Mutating a minibinder against a DUF3016 domain-containing protein

The target is a DUF3016 domain-containing protein: MRVQGILGTVLLAFSFSALAGTAEVSWKDVDSYTDIRPADGLKDRYQQKVMDNLTEHFQSLAEKLPEEQKLEITVTDVDLTGRLEPTFGRSTSNFVRIVREIDFPRMEFDYRLVGSAGEVLKEGQANVKNMSFNYDGLASRVRRNDLYFEEEMLTEWFEETLLNQPDE

The starting minibinder is: GEFILNIFRDRNGGQVFVFRRDDDDDDDDEFIEIFAPPAESLEEFEELIEVLIPILRRIFPDISEDDIERLRRLLRQYGRALFPQALQ

Folding the sequences together gives this model.
Amino acid sequence: MRVQGILGTVLLAFSFSALAGTAEVSWKDVDSYTDIRPADGLKDRYQQKVMDNLTEHFQSLAEKLPEEQKLEITVTDVDLTGRLEPTFGRSTSNFVRIVREIDFPRMEFDYRLVGSAGEVLKEGQANVKNMSFNYDGLASRVRRNDLYFEEEMLTEWFEETLLNQPDE
Amino acid sequence: GEFILNIFRDRNGGQVFVFRRDDDDDDDDEFIEIFAPPAESLEEFEELIEVLIPILRRIFPDISEDDIERLRRLLRQYGRALFPQALQ
Repeated sequence: MRVQGILGTVLLAFSFSALAGTAEVSWKDVDSYTDIRPADGLKDRYQQKVMDNLTEHFQSLAEKLPEEQKLEITVTDVDLTGRLEPTFGRSTSNFVRIVREIDFPRMEFDYRLVGSAGEVLKEGQANVKNMSFNYDGLASRVRRNDLYFEEEMLTEWFEETLLNQPDE
Repeated sequence: GEFILNIFRDRNGGQVFVFRRDDDDDDDDEFIEIFAPPAESLEEFEELIEVLIPILRRIFPDISEDDIERLRRLLRQYGRALFPQALQ
């Protein structure tokens, strides 16, 4: 006769319902953007990485939307944190990237929030920027995510515009 | 104000230089970040130092030549630590 001693361990089945909003992001005319360039190396690879990371961030934000809502984004300009400075031919790299308070990031994009019946719930044109320059943000950028300031401004725009919440 | 240099490596081996000036009686220090792609040798790193110096003079126009020489010395020490076999 055996005794079951595993009672309570099997009750914690994780059932994540993937019932959340989605985002679709399109990138128009990337070569015309103000600044989406690396300091050196493979331009196309760098640009693709930036676009992928920012697309993932929009998708992460959209998970806060009700199921069946779709956030449609068309990015029309990116001006990344910092600015490129020439090396004057003294390095194998053509540029370095300098980040000062005045070199804040900016993005322009069109957006549409679409409901389950295809109706447009909200739409507009966004021109967002992040002017919150501080050492903790730089440390986060350096250690974790070079798009830290860009993602911060997209989060703020999303919360203010689509979640209909006041700034905290 | 005294200049403080912090150097970080990103995941691809790039160098991130954070220059901070300690303000006398303000809680907010002036700081800038300069990212440079990875140097592959001590020679390339020393060339990078000579790129950084004019940038520092432009951004901090009152930086002293003593501070410049100190920062150059610190950067050279760091470069030699990155590429120890070039010391031979």

All structures here, and every verdict on whether a mutation helps, hurts or preserves binding, are computed rather than measured.

1. Q: Binder P37, in a loop, rests against target A39, D40 and S93. If the P37V mutant were made, would it lose grip on the target? A: Yes, its grip is predicted to loosen greatly, and the parent sequence stays. No reliable bound structure emerges. Valine is similar in size but lacks proline's ring, so the loop may depend on that ring to hold its shape.

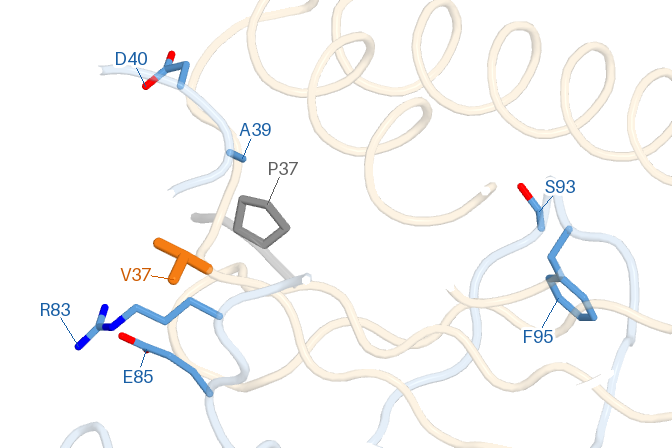
P37V is shown with the old side chain in gray, the new one in orange, and target residues including A39, D40 and S93 in blue. These views use one predicted model apiece and draw its polar contacts as dashes; the text counts only contacts that most of the models share.

2. Q: Binder E47, on the first helix, only grazes target R90 and S91. Should the E47R mutant be considered a downgrade from the parent sequence? A: Yes, it is a predicted downgrade and is dropped. The new arginine just brushes target R90. A longer, positive side chain may sit poorly beside another arginine, although such faint contact is thin evidence.

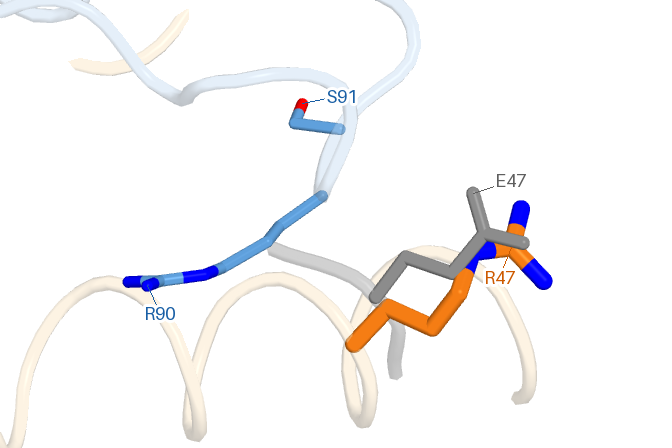
E47R is shown beside target R90 and S91.

3. Q: Binder E33, on the third strand, hydrogen-bonds backbone to backbone with target V99, lies against V99 and L138, and forms a salt bridge with R141. Does E33R weaken the interaction? A: Yes, the modelled interaction weakens sharply, and the mutation is discarded. The mutant cannot be placed on the target with confidence. A likely reason is that arginine brings extra length and a repelling charge close to target R141.

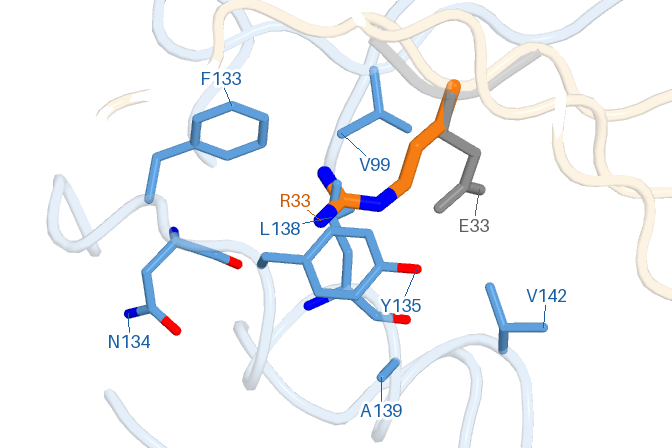
E33R is overlaid on the parent's pose, near target V99, Y135, L138 and V142.

4. Q: On the binder's third strand, I34 touches target V96, while F35 touches target A39 and pairs with the backbone of R97. Binder I59, on the first helix, meets target I98 and R100. Do I34E, F35Q and I59W together weaken or strengthen binding? A: They greatly weaken predicted binding, and none is kept. No convincing complex forms in the model. Polar side chains may spoil the strand's packing, or tryptophan may crowd the helix contact, but this mutant cannot separate those effects.

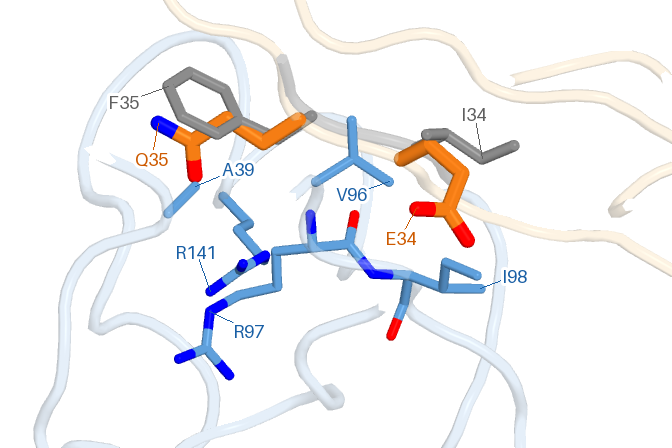
I34E and F35Q are overlaid on the parent's pose, near target A39, V96, R97, I98 and R141.

5. Q: Binder F31, on the third strand, nestles against target F133, N134, Y135 and L138. Should the F31D mutant bind worse than the parent sequence? A: Yes, it is expected to bind far worse, so F31 stays. The model finds no dependable binding arrangement. This target patch is largely aromatic and hydrophobic, and a small, charged aspartate probably covers it poorly while being costly to pull away from water.

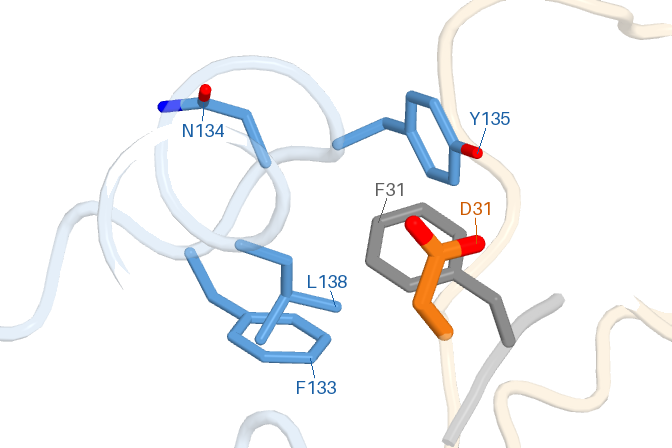
F31D is overlaid on the parent's pose, near target F133, N134, Y135 and L138.

6. Q: Binder F8, on the first strand, touches target V142. On the first helix, binder E47 grazes target R90 and S91, and binder I59 meets target I98 and R100. Do F8E, E47Q and I59L together improve binding over the parent sequence? A: No, computed binding is on a par, and the parent sequence is retained. Binder E8 still touches target V142 and adds a salt bridge with R143, while binder Q47 and L59 keep their predecessors' contacts. The two conservative swaps may preserve the fit, though gains and losses could also cancel.

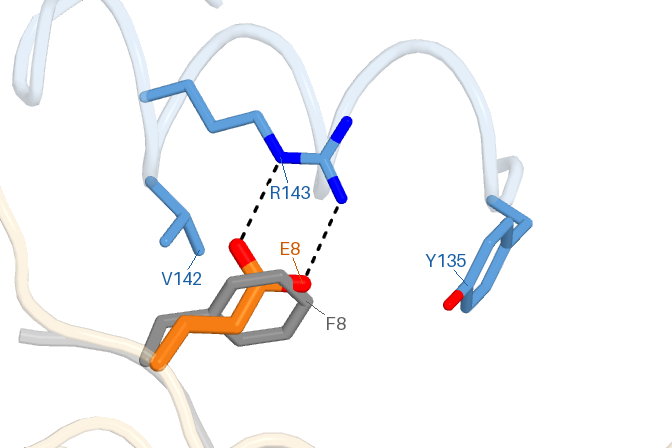
F8E is shown with target Y135, V142 and R143.

7. Q: Binder E47 makes only glancing contact with target R90 and S91 from the first helix. If the E47Y mutant were made, would it lose grip? A: Yes, its predicted grip loosens greatly, and it is set aside. No trustworthy bound structure results, and the old contacts are too light to explain such a loss. Since arginine also fares poorly here, while glutamine is tolerated alongside other mutations, larger side chains may be unwelcome.

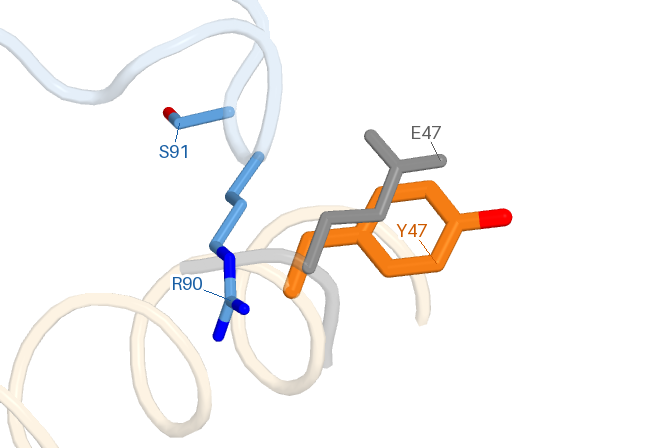
E47Y is shown beside target R90 and S91.

8. Q: Binder I59, on the first helix, leans on target I98 and R100. Should the I59K mutant count as a downgrade? A: Yes, it is a large predicted downgrade, and I59 stays. The mutant's position on the target is uncertain. Lysine would put a positive charge beside a hydrophobic side chain and an arginine, which plausibly suits neither. That reading fits mutant 6, where hydrophobic leucine keeps these contacts.

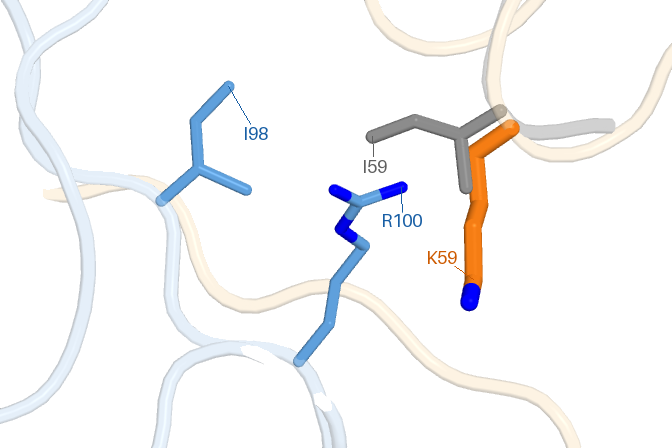
I59K is overlaid on the parent's pose, near target I98 and R100.

9. Q: On the third strand, binder F31 covers target F133, N134, Y135 and L138, and binder F35 meets target A39 and the R97 backbone. Binder V51, on the first helix, touches target T87 and R90. Do F31D, F35I and V51P together weaken the interaction? A: Yes, the modelled interaction is far weaker, and all three are dropped. No credible complex emerges. F31D is already damaging alone, so little can be learned about its companions, although proline generally disrupts a helix.

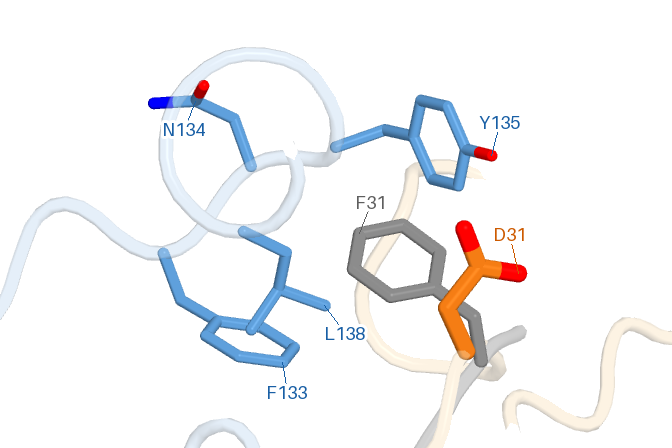
The triple mutant's F31D is overlaid on the parent's pose, near target F133, N134, Y135 and L138.

10. Q: Binder I34 sits against target V96, between two third-strand residues that bond to the target's backbone. Does I34E alone weaken or strengthen binding? A: It weakens predicted binding severely and is not kept. The model cannot settle on a bound arrangement. Pressing a charge against valine probably disturbs the pairing of the two strands. This mutation could account for the loss in mutant 4, though that does not clear the other two.

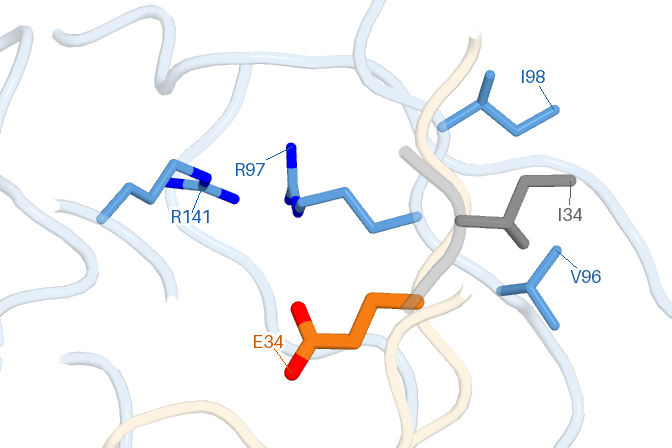
I34E is overlaid on the parent's pose, near target V96, R97, I98 and R141.

11. Q: Binder E33, on the third strand, bonds to the backbone of target V99, touches V99 and L138, and pairs its charge with R141. Should the E33V mutant bind worse than the parent sequence? A: No, it is expected to bind better, and E33V joins the parent sequence. Valine keeps the backbone bond but gives up the other contacts. Elsewhere, binder N6 gains target A139, and binder F8 gains target A139 and R143. Binder V16 leaves target V142, and binder F31 leaves target F133 and N134. Valine favors strand geometry and may steady the backbone pairing. The salt bridge appears dispensable, suggesting that E33R suffers from what arginine introduces.

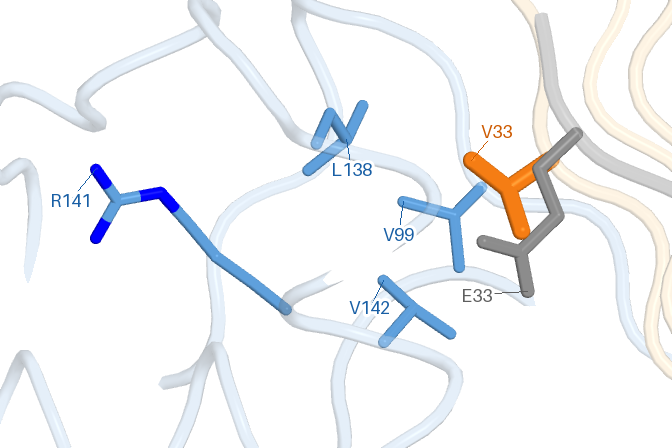
E33V is shown with target V99, L138, R141 and V142.

12. Q: Binder R11, in a loop, skims target N53, R143, R144, N145 and D146. Compared with the parent sequence, does the R11N mutant have improved binding? A: No, computed binding declines steeply, and R11 stays. The asparagine bonds backbone to backbone with target V142, touches R143 and R144, and hydrogen-bonds to the R144 backbone. Binder R20 gains target Y135, binder F31 trades target R100 for F133, and binder N6 and V18 both lose target A139. These mixed changes do not explain the decline, and they show that new hydrogen bonds need not mean a better design.

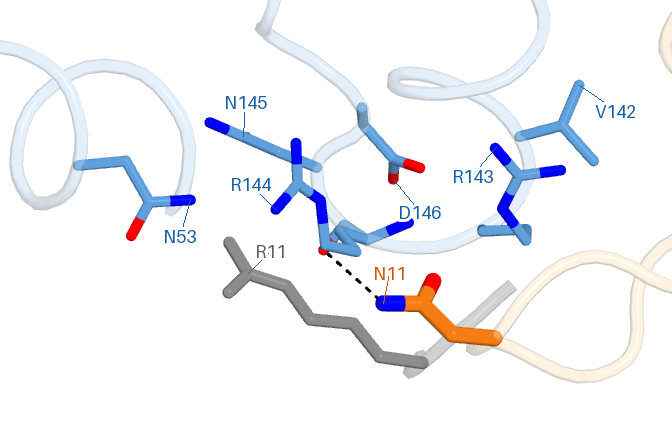
R11N is shown with target N53 and V142 through D146.

13. Q: In the current parent sequence, third-strand F31 touches target R100, E101, Y135 and L138. If the F31W mutant were made, would it lose grip? A: No, its predicted grip tightens greatly, and F31W is carried forward with E33V. Tryptophan lies against target Y135 and L138 but drops R100 and E101 in this model, so the contacts alone do not explain the gain. Its broader ring may cover the hydrophobic patch better, which agrees with aspartate's poor showing here.

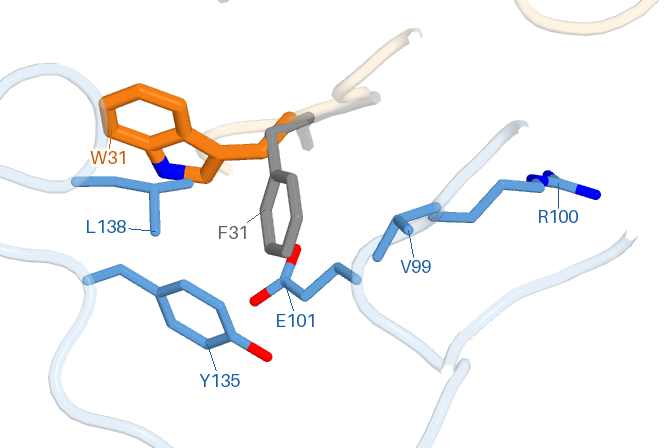
F31W is shown with target V99, R100, E101, Y135 and L138.

14. Q: Binder D10, on the first strand, lies against the similarly negative target D146. Binder V18, on the second strand, touches target A139, and binder E30, on the third, brushes target E101. Is a mutant with D10N, V18I and E30G a downgrade? A: No, it is a predicted upgrade, and all three enter the parent sequence. Binder N10 touches target R143, binder I18 reaches target L138 as well as A139, and binder G30 still brushes target E101. Target Y135 gains a hydrogen bond from binder N6 and contact with binder R20, while binder R11 bonds backbone to backbone with target R143. Less charge repulsion and fuller hydrophobic packing are plausible reasons, but no single mutation can take the credit.

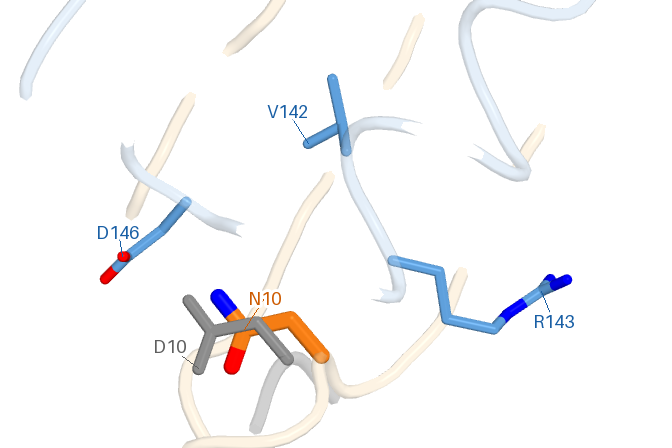
D10N is shown with target V142, R143 and D146.

15. Q: Binder F8, on the first strand, now rests on target A139, V142 and R143. Does F8Y weaken the interaction? A: Yes, the modelled interaction weakens greatly, and F8 stays. Tyrosine keeps target A139 and R143 but loses V142. Target R143 also loses its contact with binder N10 and its backbone bond with binder R11, and binder I18 leaves target L138. The added hydroxyl may nudge this face out of place. Fit seems a likelier cause than polarity alone, since glutamate keeps the target V142 contact in mutant 6, albeit in a different sequence background.

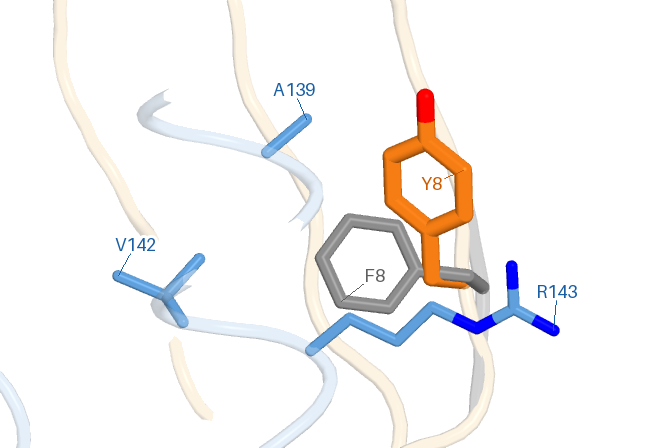
F8Y is shown with target A139, V142 and R143.

The best design overall carries D10N, V18I, E30G, F31W and E33V. It has a confidently modelled interface and is predicted to bind far better than the start.

Its sequence is: GEFILNIFRNRNGGQVFIFRRDDDDDDDDGWIVIFAPPAESLEEFEELIEVLIPILRRIFPDISEDDIERLRRLLRQYGRALFPQALQ

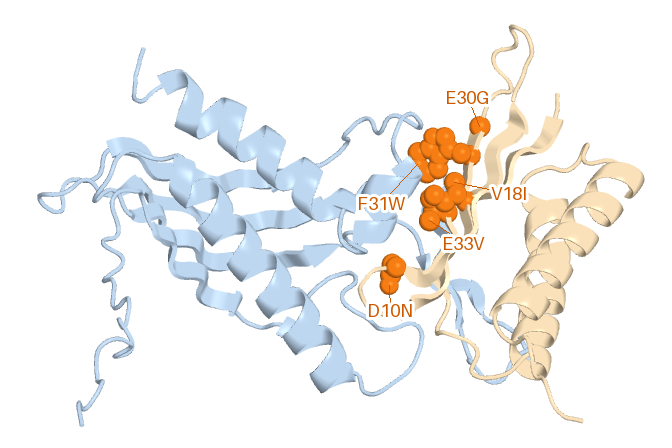
The final complex is shown with the target in pale blue, the binder in pale orange, and the side chains that differ from the start as orange spheres.

The predictions favor a binder whose third strand pairs with the target's backbone, joining binder positions 31, 33 and 35 to target E101, V99 and R97. They prefer a large aromatic at 31, where tryptophan in the final model touches target R100, E101, F133, Y135, L138 and F149. Valine suits binder position 33, and hydrophobic isoleucine suits 34, against target V96. Binder F35 ends up against target R97, V99, V142, D146 and F149, though it is never mutated alone. Proline is favored at binder position 37, and an aliphatic side chain at 59.

Along the target stretch from Y135 to D146, the predictions favor keeping binder F8 and R11, and adding neutral N10 and hydrophobic I18 as a set with G30. They disfavor aspartate at binder position 31, glutamate at 34, positive charge at 33, 47 or 59, tyrosine at 8 or 47, valine at 37 and asparagine at 11.